# Designing a minibinder for a Vibrio fumarylacetoacetase-like protein

A tryptophan on a strand is the landmark of this site on the target, a fumarylacetoacetase-like C-terminal domain-containing protein from Vibrio. Around it lie further strand residues, several loops and a helix rich in charged side chains. An 81-residue minibinder meets this surface with its second and third helices.

Target sequence: MTILPNSQSKLVCVALNDKRHRQEWNDKFQQLPYKALPTEPVLYFKPRNTWNKDNSLIPVEKANASLVVGTSLALLIGKRCQRVNRDNALSYISGVSVVHDISSPEESYYRPDILGKGIDKSAAMNGNWQPASILASSASAIPSAPAPSSTIVSTKINGKWRGDISTDHFETDILELIERISFIMTLEPGDIIAPCFHGERIAIRAGDKIESSINGQHHLTSRLGEYAQ

Starting binder: MEKYLKEFEKRGNNRALYIDLRKFLNKKLSDRNEELYKIVVRVSIKFNNPKDLVKYLFKNTTPKQKKTLEEVLDEYIKEKQ

The predicted pose of the binder on its target:
């Protein structure tokens, strides 16, 4: 029986894990010599007040008029995960979904902005968890496992493509992420990891419809409301 | 193929042009050819210039995908002068 996210669950998000974005930043760093890319993944949380559902309306305040969205896979932890070696990490994933992380724009990914990440109802996920087998190609480090193609998450806004991420593009792969995170904190059944957002977050505004698919199959819809009067 | 390689060489064949081309292809192909779109996404980390991407795509696509690729490349060259 799969333990679903509950009132004790946490959502651990990973920034700066998209190789394409890191390459684009390296070009930029040649012009900004004081900054260096972090050598390790940057973690942040989307607290429970931010959690939302598929097809939900996300309220927009005029004071928060400047918003962006990032899209990632969401990995459901199915059993207590503490100091887990990467070789065993896949067995701890019990489900796969997609998360839309709606936030204020960040000026520096090096220092996550808690206020910008805390907006009510701004972390939308589809509660219809897909089997972890959808990840088989990214987990084929085990020689005996079948190796299907990589998993691609694509995002459209108002029907037009705006971004994508593939498991092929992860700087730190899913197995290593679970290992590293589990050495920092215990992951409980029902906890969620968002391993990699496409690097350039997408500007959004009131009235936008955000739709994401996994390998071409629609999975998550979020709608921004109109400005509150 | 050879006209595209020549055109991208003329435009500098650099990393900035590669990123622009890659994003244009993703945007156009996402609604026109899902399998070609997936190929472009999967290999996007492997290249740093337009000529290498174009060579790879012409070598590793079906005739139908090549036709779509040519249509989108023609649009890119026309629209991104």

All structures and outcomes here are a model's predictions, plausible but untested by experiment. Each step makes one or two substitutions in the reference, meaning the best binder design so far.

## The strand surface and its surroundings

What does Y to L at position 37 do? The variant is far inferior by the score. In the reference, Y37 on helix 3 lies against target residues S154, W161 and D164 and hydrogen bonds to them. Leucine has neither the ring nor the hydroxyl, which probably explains the loss, although the variant cannot be placed reliably on the target.

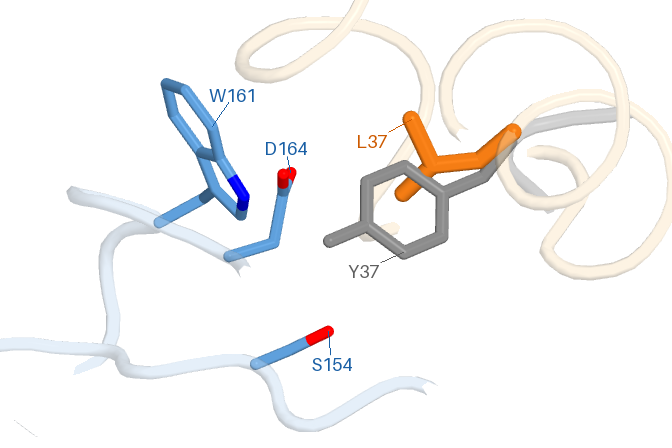
Y to L at position 37, overlaid on the reference pose, with the old side chain gray, the new one orange and target residues S154, W161 and D164 blue. In every panel, a dashed line is a polar contact in that particular model; the text goes by what most predictions agree on, which may be fewer bonds.

How does Y to V at position 37 fare alongside R to L at position 15? This pair is inferior by the score. The binder's R15, on helix 2, hydrogen bonds to target Q23 and forms a salt bridge with target D27, so both substitutions remove polar groups from the interface. The new contacts are uncertain, but the previous step makes the missing tyrosine a likely cause.

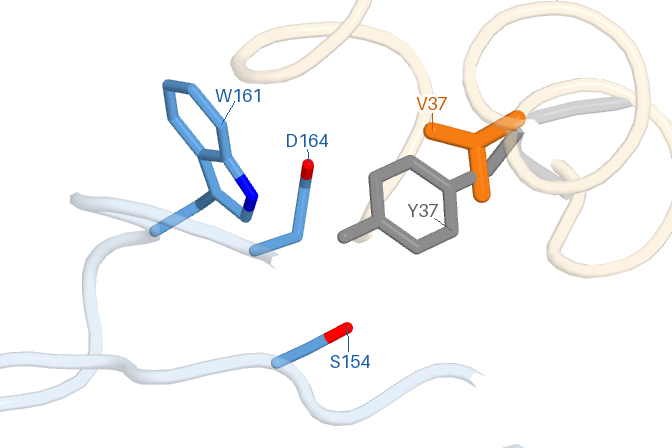
Y to V at position 37, overlaid on the reference pose beside target S154, W161 and D164.

What follows from K to H at position 38 with S to R at position 44? By the score, the result is far inferior. On helix 3 of the reference, K38 rests against target I152 and N215, and S44 hydrogen bonds to target H169. The variant has no dependable pose. Arginine may be too bulky or too positive near target R20, but either substitution could be responsible.

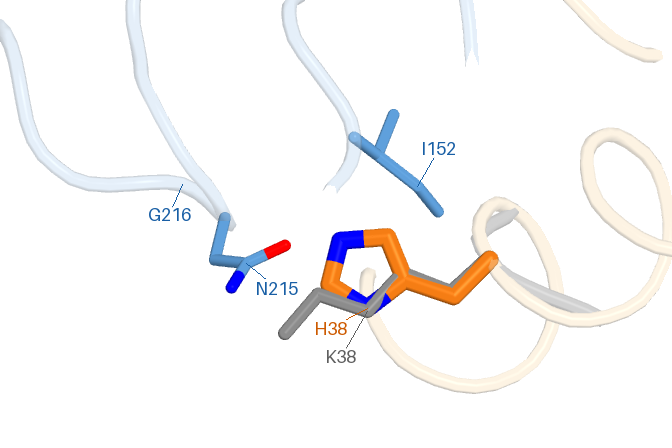
K to H at position 38, overlaid on the reference pose beside target I152, N215 and G216.

What about I to N at position 19 with Y to K at position 37? This design is also far inferior, and its position on the target is unresolved. It gives up the binder's I19, which leans on target E24, along with the tyrosine. Lysine could in principle pair with target D164, but a flexible chain is probably a poor replacement for a ring against target W161.

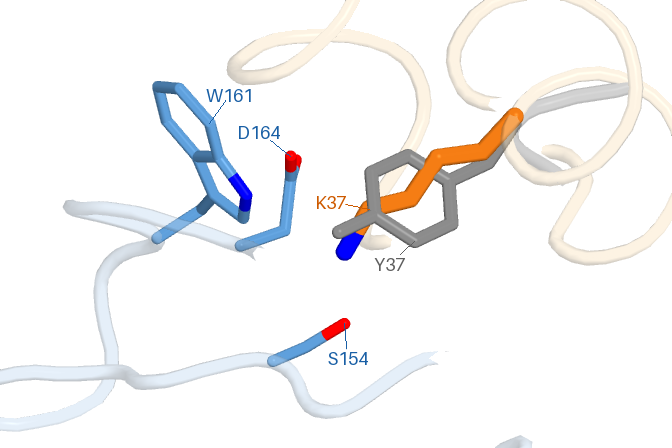
Y to K at position 37, overlaid on the reference pose beside target S154, W161 and D164.

## The charged edges and the middle of helix 3

Does D to R at position 31 matter? It leaves the design far inferior by the score. The binder's D31, on helix 2, forms a salt bridge with target K156. No trustworthy contacts emerge for arginine, but reversing the charge plausibly brings repulsion from target K156 and nearby K160.

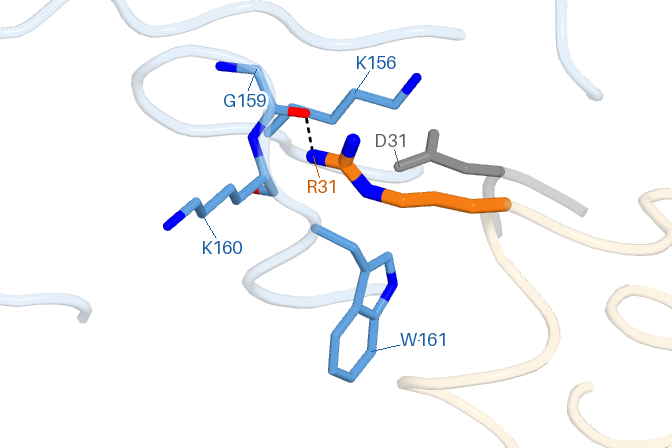
D to R at position 31, with target K156, G159, K160 and W161.

What happens with R to H at position 15 and V to T at position 41? The pair is far inferior, with no settled pose. The binder's V41 sits against target I152 and D164 and has a backbone hydrogen bond with target H169. Threonine is similar in size, so its polarity may be unwelcome there. Histidine is also unlikely to keep the salt bridge to target D27, and the two effects cannot be separated.

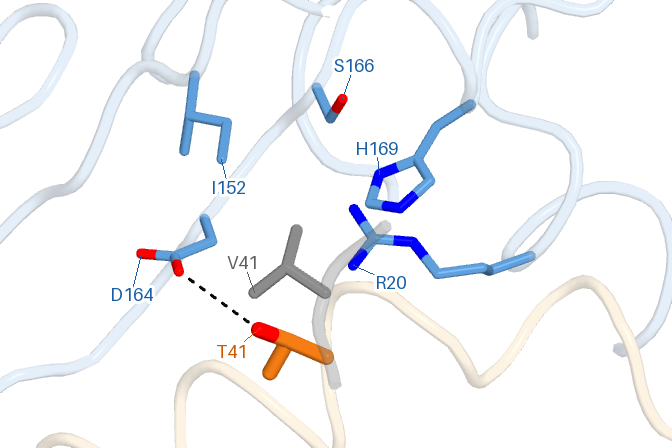
V to T at position 41, with target R20, I152, D164, S166 and H169.

How does the design respond to K to H at position 23? It becomes far inferior by the score. K23 reaches from the binder's helix 2 to form a salt bridge with target E200. Histidine is shorter and mostly neutral, so it probably cannot maintain that pairing, though the variant's placement is too uncertain to tell.

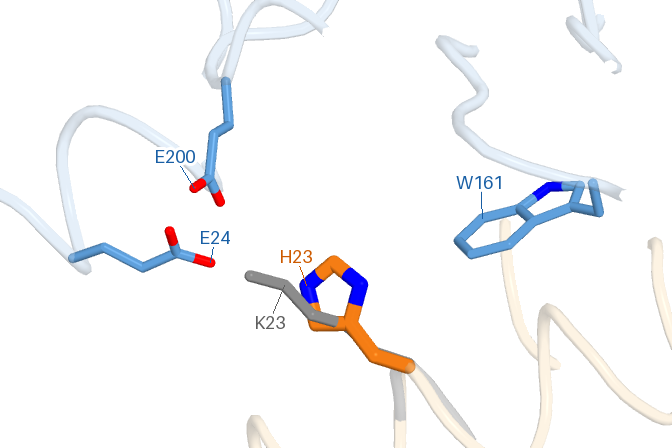
K to H at position 23, overlaid on the reference pose beside target E24, W161 and E200.

And V to I at position 41? Even this small substitution is far inferior, and no reliable complex emerges. Isoleucine keeps valine's branched, nonpolar character and adds one carbon, which suggests that there is little spare room beside target I152 and D164. The starting design is still the reference.

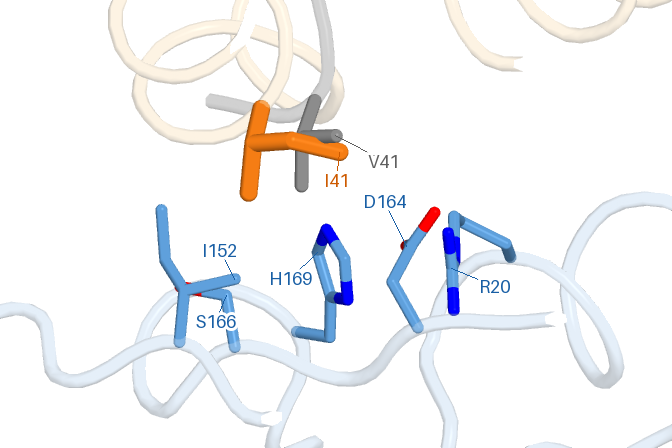
V to I at position 41, with target R20, I152, D164, S166 and H169.

## From the strands to the target's charged helix

What comes of S to Y at position 30 with K to F at position 38? The pair is far superior by the score and becomes the reference. On helix 2, serine touches only target W161, whereas tyrosine also reaches target S154. Phenylalanine keeps lysine's neighbours, target I152 and N215, and offers them a broad, uncharged face.

Fuller coverage of this surface is a likely explanation, though neither ring can be credited alone. The gain comes even though binder D31 loses its salt bridge to target K156 and binder R42 loses a hydrogen bond to the backbone of target S150.

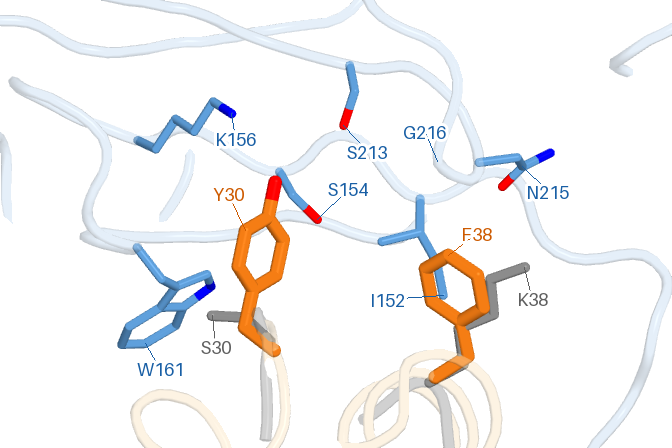
S to Y at position 30 and K to F at position 38, with target I152, S154, W161 and N215 among the residues drawn.

What does R to L at position 15 do on its own? It is superior by the score and is carried forward. Arginine's salt bridge to target D27 gives way to leucine resting on target Q23. Elsewhere, binder R22 settles against target R20, and binder F47 gains a backbone hydrogen bond with target Q23. A closer fit along this helix may be worth more than the charge pair, which also points to the valine as the trouble in the second step.

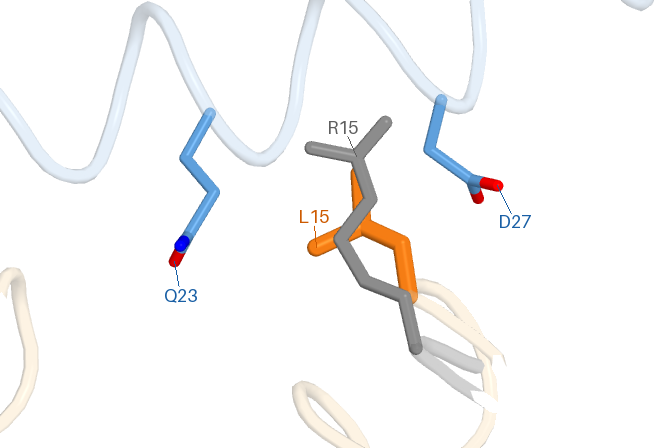
R to L at position 15, with target Q23 and D27.

Where do I to K at position 19 and F to I at position 38 lead? To a design that is inferior by the score. The new K19 keeps the contact with target E24 and adds salt bridges to target E24 and E200, but binder K23 loses its own bridge to E24. I38 retains target I152 and loses N215. Binder Y30 gains contact with target K156, while binder Y37 loses its hydrogen bond to target D164. Competition between the lysines or thinner packing at position 38 could account for the decline.

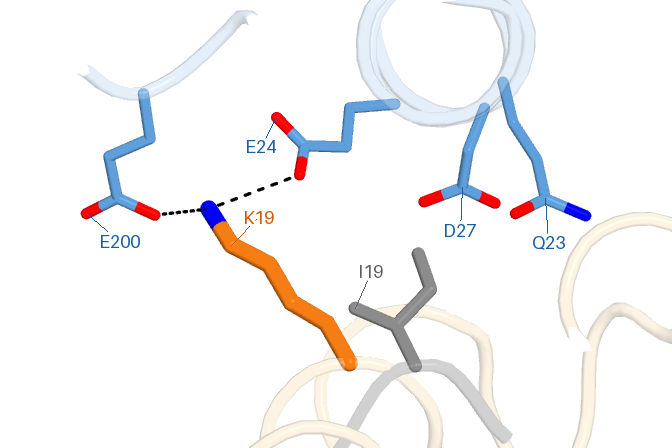
I to K at position 19, with target Q23, E24, D27 and E200.

## Around target R20 and H169

What is the effect of S to D at position 44? The design is about level by the score, so the reference stays. Aspartate keeps the hydrogen bond to target H169 and adds a salt bridge to target R20, whose positive charge is no longer close to that of binder R22. However, binder N26 loses its hydrogen bond to target D164, which may offset the benefit.

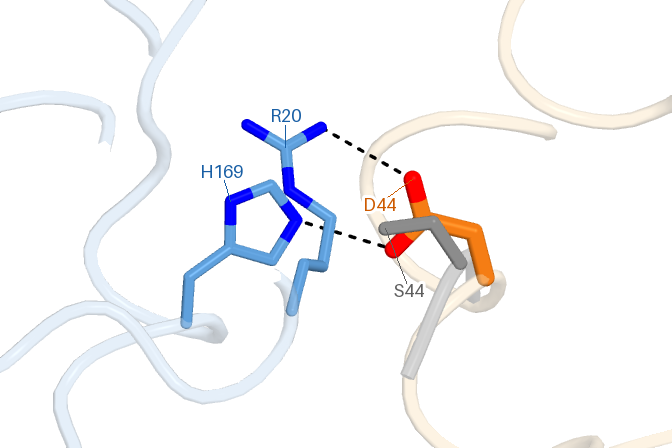
S to D at position 44, with target R20 and H169.

How do I to V at position 45 and K to Y at position 46 compare with the reference? They are roughly equal to it and are not kept. On helix 3, V45 holds isoleucine's contacts with target K19 and R20 and adds H169. K46 has no consistent partner, and Y46 only grazes target S140, A141 and D168. Binder R42 also comes to rest on target S150, but these additions seem to count for little.

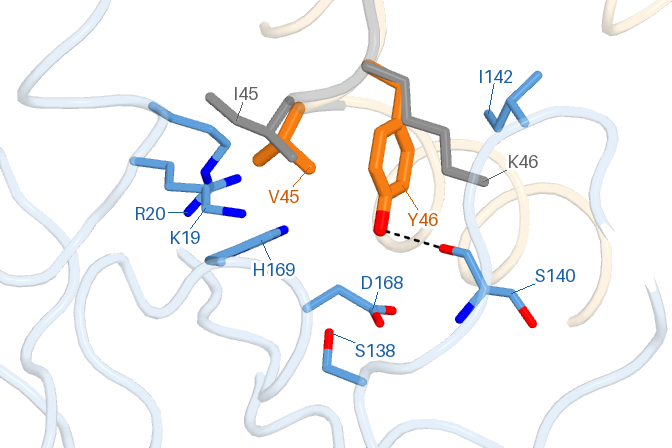
I to V at position 45 and K to Y at position 46, with target residues including K19, R20, S140, D168 and H169.

What about Y to L at position 18 with V to N at position 41? By the score this step is far inferior, and its pose is unreliable. In the reference, Y18 on helix 2 lies against target Q23. Its loss may contribute, but a larger, polar asparagine beside target I152 fits the earlier signs that position 41 suits a small nonpolar side chain.

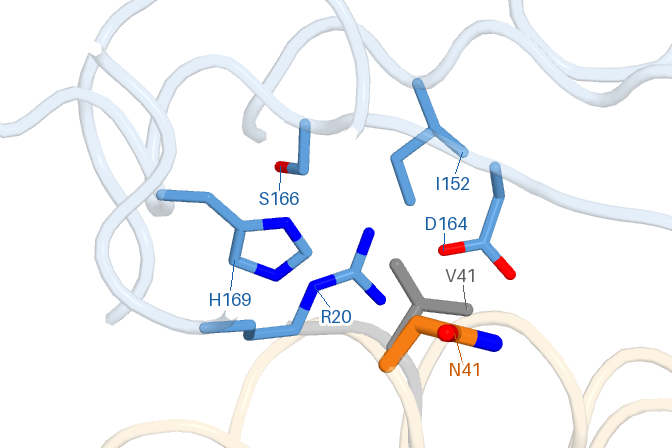
V to N at position 41, overlaid on the reference pose beside target R20, I152, D164, S166 and H169.

## The W161 and R20 sides of the interface

What results from R to K at position 22 with Y to D at position 30? A far inferior design, with no clear placement. The binder's R22, on helix 2, touches target R20, hydrogen bonds to Q23 and pairs with E24, a network that lysine may be unable to span. Aspartate, meanwhile, removes the ring lying on target S154 and W161. Either loss could matter.

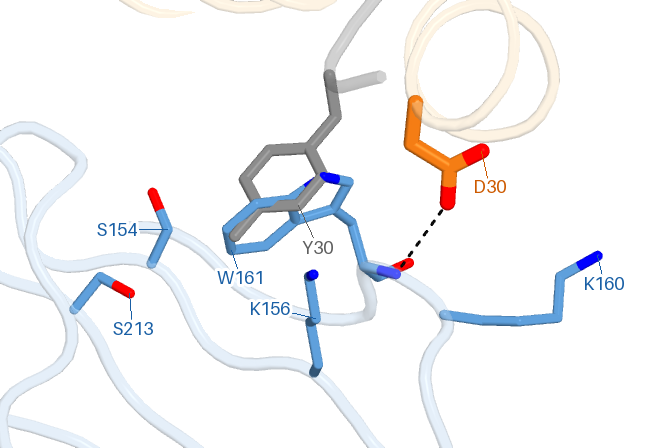
Y to D at position 30, with target S154, K156, K160, W161 and S213.

What happens when S to D at position 44 joins K to Y at position 46? The combination is superior by the score and becomes the reference. D44 again adds a salt bridge to target R20 while keeping the hydrogen bond to target H169, and Y46 just brushes target D168.

Farther away, binder Y30 reaches target K156, and binder D31 meets target K160 and hydrogen bonds to the backbone of W161. Hydrogen bonds from binder N26 to target D164 and from binder Y37 to target W161 disappear. Neither substitution brings a gain in its earlier setting, so they may act together through a small shift in fit, though the contacts do not settle this.

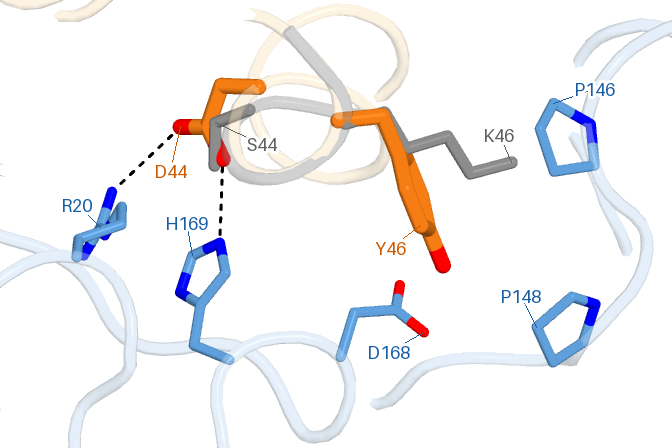
S to D at position 44 and K to Y at position 46, with target R20, P146, P148, D168 and H169.

How does Y to A at position 30 fare with N to D at position 48? It proves far inferior by the score. Alanine still touches target W161 but loses S154 and K156, and binder N26 and K27 also leave W161. In the binder's loop, D48 loses asparagine's faint contact with target Q23. New contacts, including a salt bridge from binder D31 to target R162, apparently do not compensate. The missing ring is the likelier cause, though it is not tested alone.

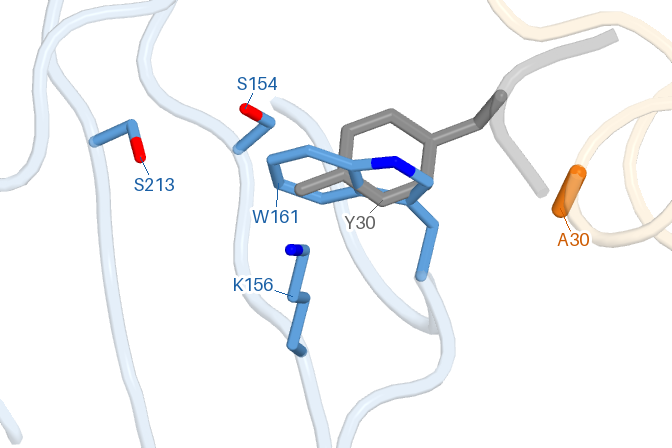
Y to A at position 30, with target S154, K156, W161 and S213.

And Y to L at position 30 with F to L at position 47? This pair is far inferior too. L30 keeps target K156 and W161 but loses S154, while the loop's backbone hydrogen bond with target Q23 vanishes at position 47. Binder N26, D31 and Y37 regain polar contacts from the starting design without rescuing the result. Nonpolar bulk may be no substitute for tyrosine at position 30, or the altered loop may be to blame.

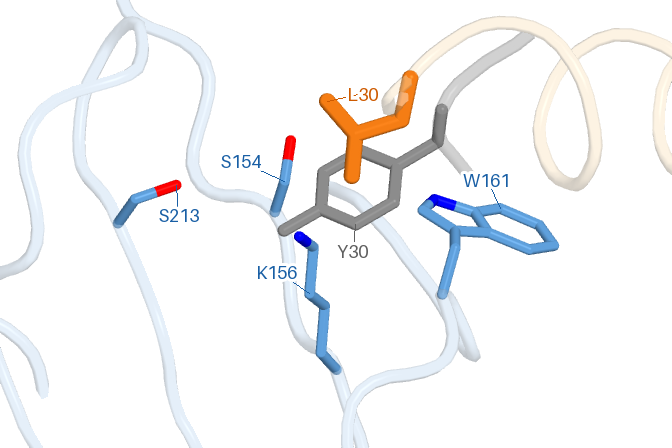
Y to L at position 30, with target S154, K156, W161 and S213.

## The whole interface

The best design is far superior to the start by the score, and its interface is predicted with confidence. It carries R to L at position 15, S to Y at position 30, K to F at position 38, S to D at position 44 and K to Y at position 46.

Final binder: MEKYLKEFEKRGNNLALYIDLRKFLNKKLYDRNEELYFIVVRVDIYFNNPKDLVKYLFKNTTPKQKKTLEEVLDEYIKEKQ

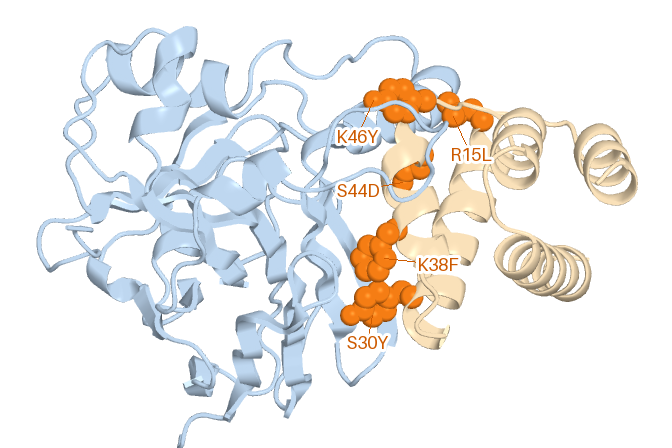
The final complex, with the target pale blue, the binder pale orange and the side chains that differ from the start as orange spheres.

What does this target want from a binder? The predictions favor aromatic rings across the strand surface: tyrosines at binder positions 30 and 37 around target W161 and S154, and phenylalanine at 38 against target I152 and N215. Next to them, position 41 does best with a small, nonpolar valine.

Along the target's charged helix, they favor leucine at binder position 15 and isoleucine at 19, with binder R22 and K23 supplying positive charge to the acidic patch of target E24 and E200. Aspartate at 44, facing target R20 and H169, is favored in combination with tyrosine at 46.

The clearest things to avoid, each tested alone, are leucine at 37, isoleucine at 41, histidine at 23 and arginine at 31. Paired substitutions also argue against giving up the rings at 30 and 38, placing a polar residue at 41 or putting arginine at 44. An added salt bridge is not enough by itself to improve predicted binding, and the favored designs combine matched charges with close packing.